Fitting a minibinder to an IrrE N-terminal-like domain

The binder covers a patch of beta strands and neighbouring loops on its target, an IrrE N-terminal-like domain-containing protein from Propionispira. The structures and binding effects described here all come from computational prediction, and none was measured in a laboratory.

Target sequence: MEGMITLAESEHIKIDYYSFNDPLKGIYFVEQGLPPVIGLDYSLQNDLPLLRSVLAEELGHHFTSVGNCIPRQFYNYSARQHIDKAEYKALRWAANYLITDDALLNAFQNCIDTVSELAEHFMVTPEMINLRLKLFEKPIH

Starting minibinder, 86 residues: MEIVDLEIEPLSPDGRRYLVRFEYRGKRYEVSIYFQEEFVAVLIKELDSDGNIKDYIFAILPTSYEDTNLDEVIEFALDVIDAKEQ

The patch includes the target's aromatic Tyr18, Phe20 and Phe29, aliphatic Leu24, Ile27, Leu34 and Val37, polar Asn21 and acidic Glu31. All substitutions are in the binder. Each mutant is made from and compared with the current lead, initially the starting design.

Binder Phe58 makes a backbone hydrogen bond to target Tyr18 and rests against Tyr18, Ile27, Phe29 and Val37. Is F58L likely to gain or lose affinity?

Result: It is likely to gain affinity, and becomes the current lead. Leucine keeps the hydrogen bond and every contact but Ile27. A smaller hydrophobic side chain may fit this surface more comfortably.

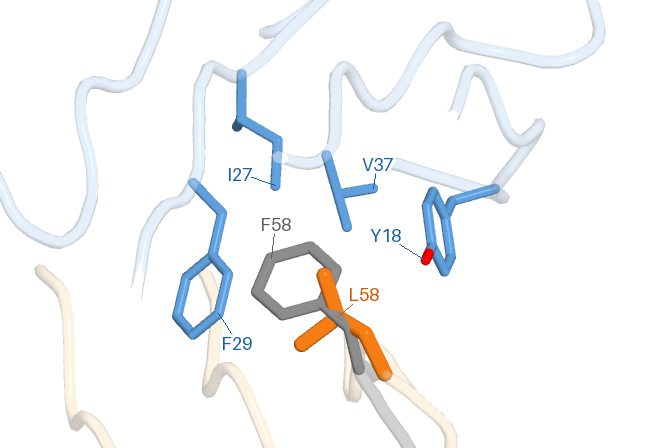
F58L, with the old side chain in gray, the new one in orange, and target Tyr18, Ile27, Phe29 and Val37 in blue. Only one of the repeated predictions is pictured each time, with dashes for its possible hydrogen bonds; the text follows the consensus of the predictions, so the two can differ.

Binder Phe35 has no consistent target contact, while its loop neighbour Gln36 touches target Cys69. How does F35W+Q36E alter the interaction?

Result: The predicted interaction is essentially unaltered, and the lead stays. Trp35 finds no partner either, and Glu36 only grazes target Ile70 and Pro71.

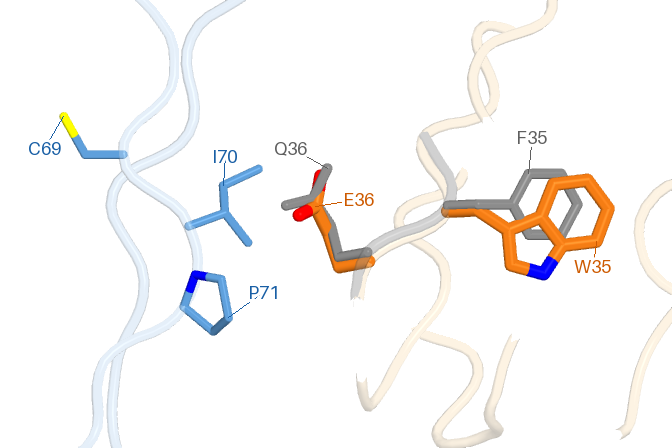
F35W+Q36E with target Cys69, Ile70 and Pro71.

Binder Tyr34 lies against target Phe29 and Asn68 and hydrogen-bonds to Glu31, while binder Glu38 meets target Gln73. Does Y34Q+E38L improve on the current lead?

Result: No, predicted binding declines sharply. Gln34 trades the tyrosine's contacts for target Pro71, and Leu38 meets target Pro23. Losing the ring and its hydrogen bond is a plausible cause, though this pair alone cannot establish it.

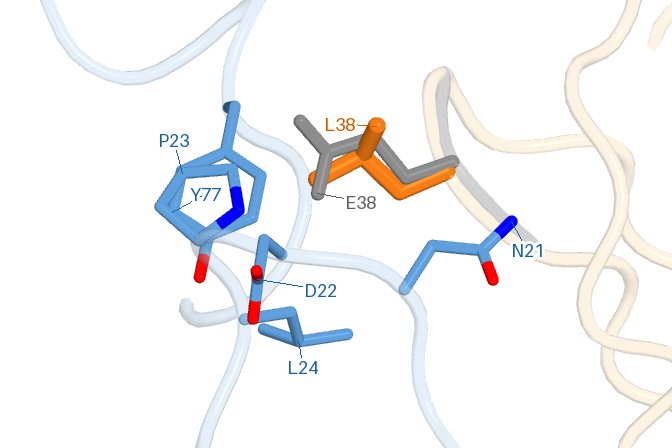
E38L, with the old binder laid onto the new pose, beside target Asn21, Asp22, Pro23, Leu24 and Tyr77.

Tyr56, in the binder's fifth strand, covers target Leu34 and Pro35. Would Y56W be expected to raise or lower affinity?

Result: Affinity is expected to rise, and Y56W joins F58L in the lead. Tryptophan keeps both contacts and reaches target Lys14 and Val37, so its larger ring probably buries more nonpolar surface.

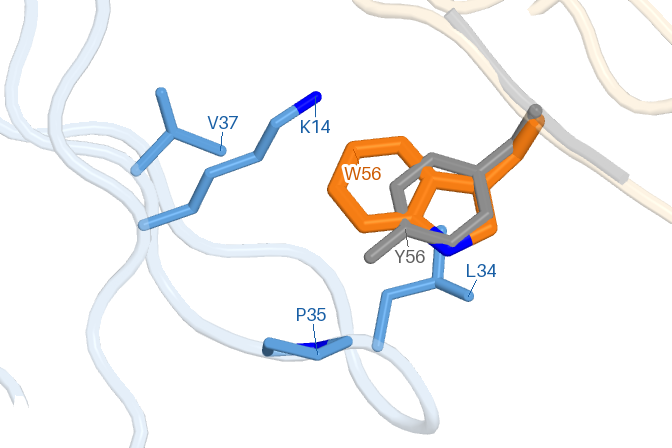
Y56W with target Lys14, Leu34, Pro35 and Val37.

In this lead, binder loop residue Glu38 only brushes target Asn21, Pro23 and Leu24. What does E38L alone do to the interaction?

Result: The modelled interaction is much the same, and E38L is not kept. Leucine settles against target Pro23 and Leu24, while binder Lys45 loses touch with target Leu34. This points to Y34Q as the cause of the earlier decline.

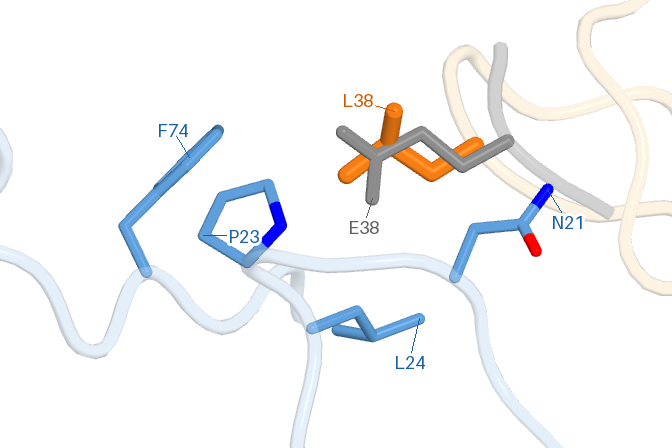
E38L with target Asn21, Pro23, Leu24 and Phe74.

Binder Pro62, in a loop, makes a backbone hydrogen bond to target Asn21. Does P62S bind better than the current lead?

Result: No, predicted binding declines. Serine keeps that bond, adds one to the Asn21 backbone and touches target Phe20 and Asn21, while binder Lys45 leaves target Leu34. Proline's rigidity may be worth more than the added contacts.

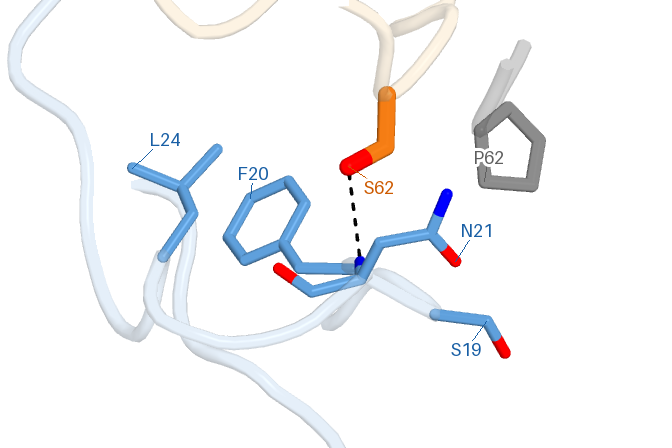
P62S with target Ser19, Phe20, Asn21 and Leu24.

Lys45, in the binder's fourth strand, forms a salt bridge with target Glu31 and lies along Leu34. Is K45E likely to gain or lose affinity?

Result: It is likely to lose a great deal. The salt bridge disappears and Glu45 scarcely reaches Leu34. Binder Ser32, Leu43 and Ile53 also lose their respective contacts with target Glu31, Phe29 and Leu34. Facing one acid with another probably unsettles the whole region.

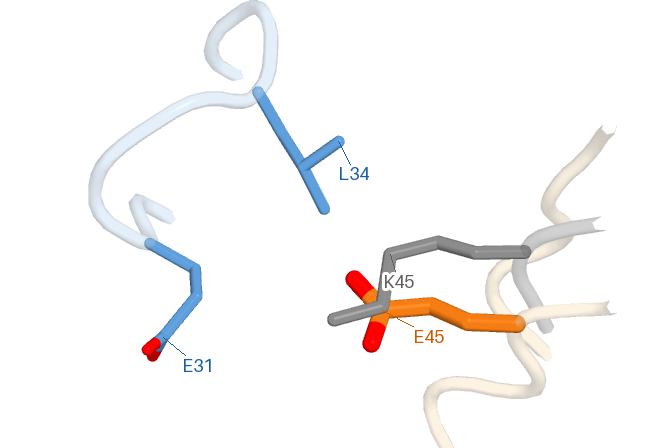
K45E with target Glu31 and Leu34.

Binder Leu58 sits against target Tyr18, Phe29 and Val37, its backbone hydrogen-bonded to Tyr18. How does L58I affect the interaction?

Result: The predicted interaction is greatly diminished. No reliable bound arrangement emerges, so new contacts cannot be described. Isoleucine branches closer to the backbone than leucine or phenylalanine and may crowd this site.

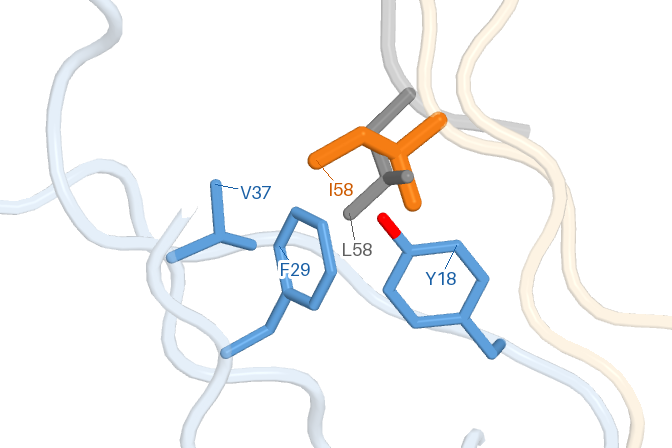
L58I with target Tyr18, Phe29 and Val37.

The lead still has Lys45 paired with target Glu31 and touching Leu34. Does K45Y improve binding?

Result: No, computed binding falls steeply. Tyrosine still touches Leu34 but cannot form the salt bridge. Binder Ser32 loses its hydrogen bond to Glu31, and binder Ile53 leaves Leu34. Since a neutral replacement is also costly, the positive charge itself seems to matter.

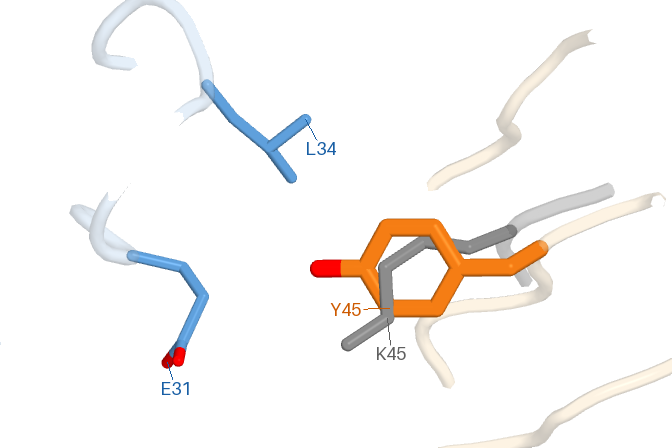
K45Y with target Glu31 and Leu34.

Binder Arg17, in the second strand, has no lasting target contact, and Gln36 skims target Pro71. Should R17V+Q36E gain or lose affinity?

Result: Likely neither; predicted affinity holds, and the lead is unchanged. Val17 stays out of the interface, and Glu36 rests more fully against Pro71 without evident benefit.

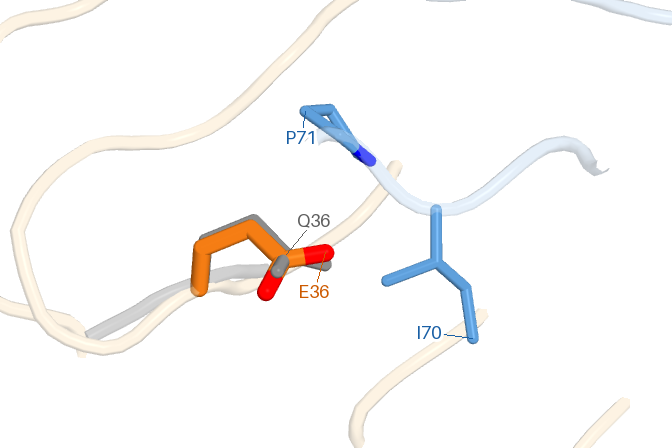
Q36E with target Ile70 and Pro71.

Binder Glu38 lightly touches target Asn21, Pro23 and Leu24, while Ala41, in the binder's fourth strand, meets target Phe29. How does E38D+A41G alter the interaction?

Result: The modelled interaction is diminished. Asp38 just grazes Leu24, and Gly41 loses Phe29. Glycine removes a methyl group and may loosen the strand, making it the likelier cause, though neither substitution is tested alone.

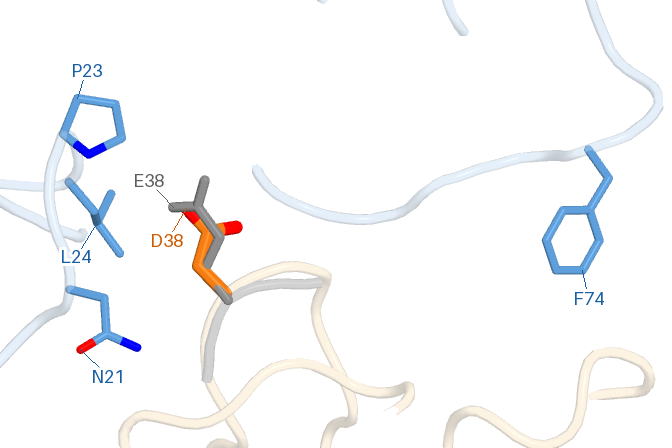
E38D with target Asn21, Pro23, Leu24 and Phe74.

Binder loop residue Phe39 contacts target Leu24, Ile27 and Pro71, and binder Lys45 engages target Glu31 and Leu34. Is binding improved in F39Y+K45Q?

Result: No, predicted binding is far weaker. Tyr39 keeps Leu24 and Ile27, but Gln45 forms no salt bridge and hardly reaches Leu34. Binder Glu37 gains target Phe74, while binder Ser32, Leu43 and Ile53 lose the same contacts as with K45E. That resemblance implicates K45Q without clearing F39Y.

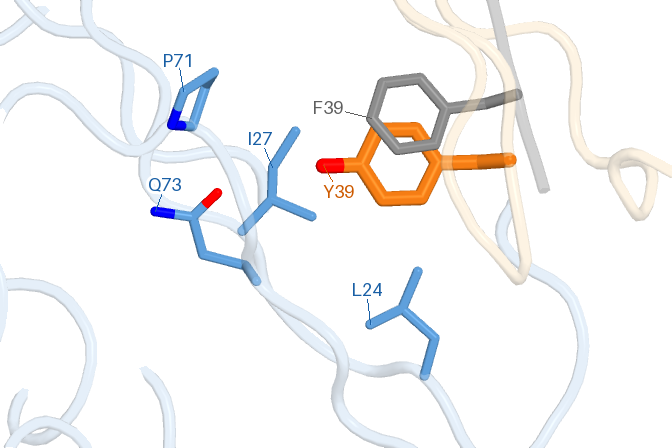
F39Y with target Leu24, Ile27, Pro71 and Gln73.

Tyr34, in the binder's third strand, leans on target Phe29 and hydrogen-bonds to Glu31. Is Y34F likely to gain or lose affinity?

Result: It is likely to lose affinity. The ring still meets Phe29, but the hydrogen bond goes, as does binder Ser32's bond to Glu31. Binder Lys45 and Ile53 also leave target Leu34. The hydroxyl appears to help organize the contacts around Glu31.

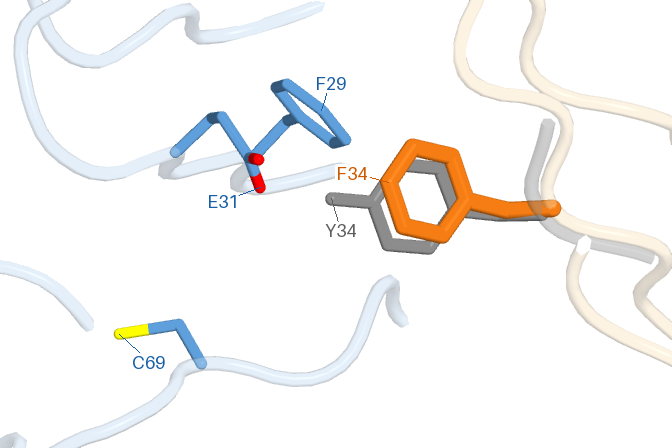
Y34F with target Phe29, Glu31 and Cys69.

Binder Val4 sits in a loop without regular target contact, and Glu38 skims target Asn21, Pro23 and Leu24. What does V4S+E38S do to the interaction?

Result: The predicted interaction is enhanced, and both substitutions enter the lead. Ser4 remains out of contact, and Ser38 only brushes Asn21 and Leu24. The contacts do not explain the gain, and neither substitution can take sole credit.

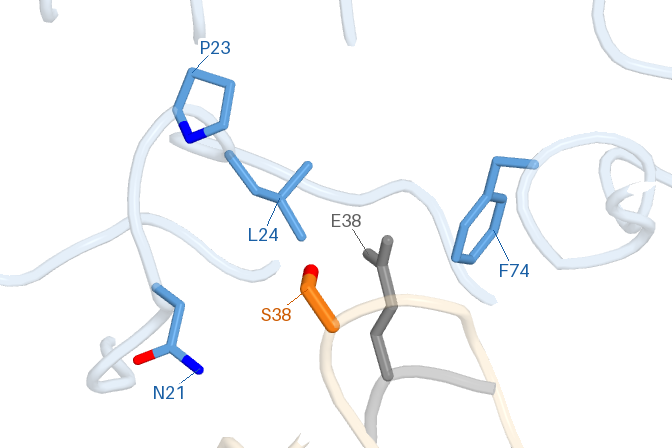
E38S with target Asn21, Pro23, Leu24 and Phe74.

Binder Gln36 now touches target Phe74, and binder Trp56 covers target Leu34, Pro35 and Val37. Does Q36F+W56V improve on the current lead?

Result: No, modelled binding declines. The binder shifts, Phe36 grazes target Asn68 and Ile70, and Val56 retains only Leu34, which binder Lys45 and Ile53 no longer touch. Losing the broad tryptophan ring could explain this, although Q36F may contribute.

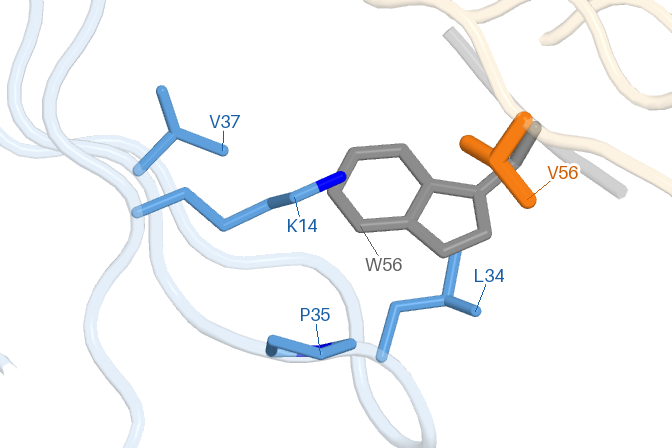
W56V with target Lys14, Leu34, Pro35 and Val37.

Binder Pro62 still makes its backbone hydrogen bond to target Asn21. Would P62H be expected to raise or lower affinity?

Result: Affinity is expected to fall greatly. Histidine loses that bond, instead bonding to the backbone of target Ser19 and touching Ser19 and Phe20. As with serine, the loop probably loses proline's restraint, and the missing Asn21 bond may add to the cost.

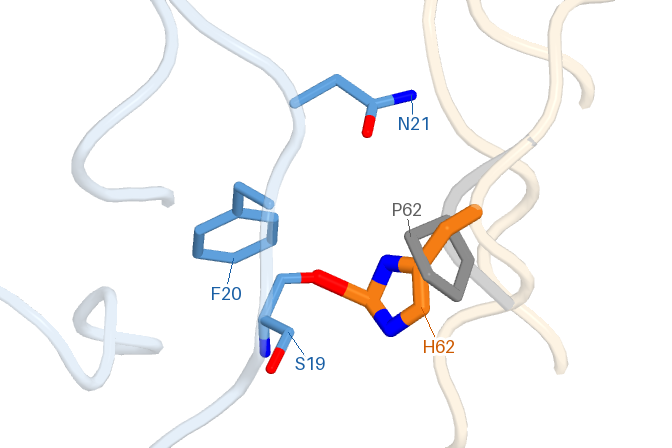
P62H with target Ser19, Phe20 and Asn21.

Ala59, in the binder's fifth strand, makes only glancing contact with target Tyr18. How does A59R alter the interaction?

Result: The computed interaction is diminished. Arginine likewise just skims Tyr18, while binder Trp56 picks up target Lys14. These contacts offer no clear reason for the decline.

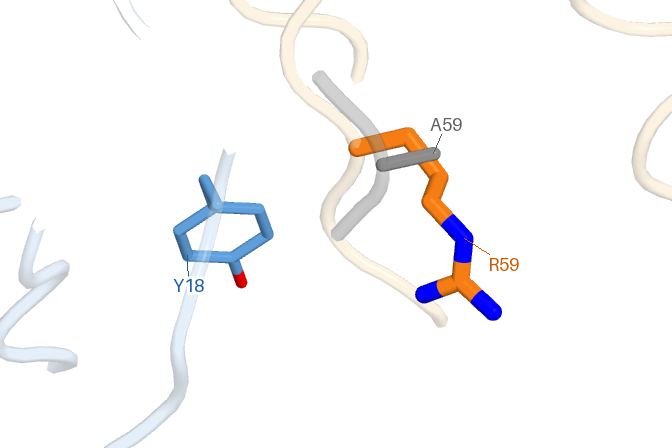
A59R with target Tyr18.

Binder Gln36 rests on target Phe74, while binder Glu37, in the same loop, has no regular target partner. Does Q36E+E37D bind better than the current lead?

Result: No, predicted binding is on a par, and the lead stays. Glu36 keeps Phe74 and Asp37 remains unengaged, suggesting that this loop tolerates conservative changes.

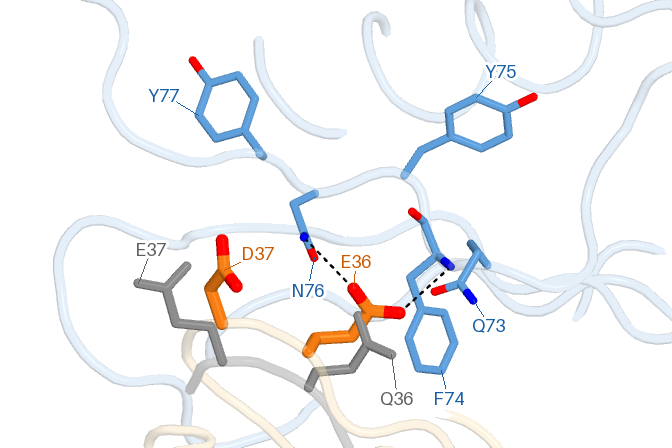
Q36E+E37D with target Gln73, Phe74, Tyr75, Asn76 and Tyr77.

Val42, in the binder's fourth strand, makes no consistent contact with the target. Is V42I likely to gain or lose affinity?

Result: Likely neither; predicted affinity holds, and V42I is not kept. Isoleucine also stays clear of the target, probably because this side chain points away from it.

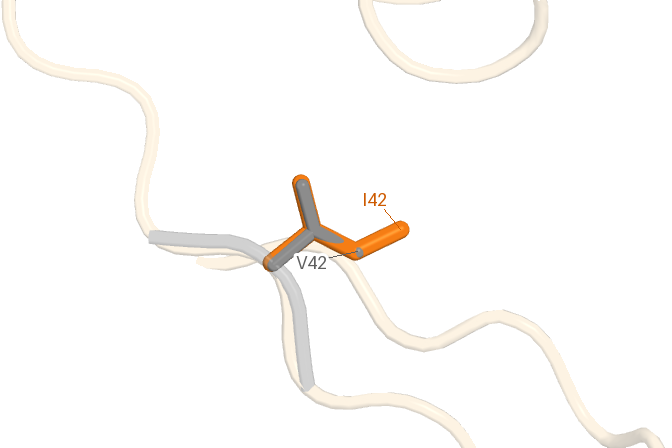
V42I, with no target residue close enough to be drawn.

The best design overall is V4S+E38S+Y56W+F58L. It is predicted to bind far better than the starting design, and its interface is modelled with confidence.

Final sequence: MEISDLEIEPLSPDGRRYLVRFEYRGKRYEVSIYFQESFVAVLIKELDSDGNIKDWILAILPTSYEDTNLDEVIEFALDVIDAKEQ

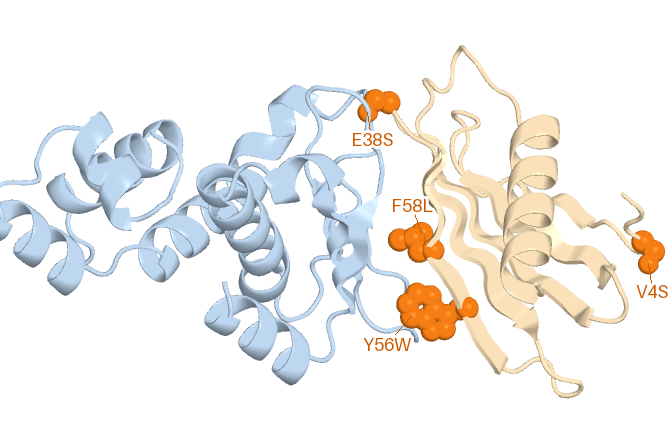
The whole final complex, with the target pale blue, the binder pale orange and side chains that differ from the start as orange spheres.

The predictions favor a binder that pairs well-shaped hydrophobic side chains with a polar network around target Glu31. That network calls for the positive charge of binder Lys45 and the hydroxyl-bearing ring of Tyr34, with Ser32 also hydrogen-bonding. At binder position 58, leucine is preferred against target Tyr18, Phe29 and Val37. At 56, a broad tryptophan suits target Leu34, Pro35 and Val37, and at 62, proline is favored beside target Asn21. Binder Phe39, Leu43, Ile53 and Ile60 supply further nonpolar contacts, though none is varied alone. Serines at 4 and 38 are favored together, for reasons that remain unclear.

The same predictions argue against acidic or neutral replacements for binder Lys45, removing the Tyr34 hydroxyl, isoleucine at 58, arginine at 59, and serine or histidine at 62. Shrinking binder Trp56 or Ala41 also looks unfavorable, though that evidence comes only from paired substitutions.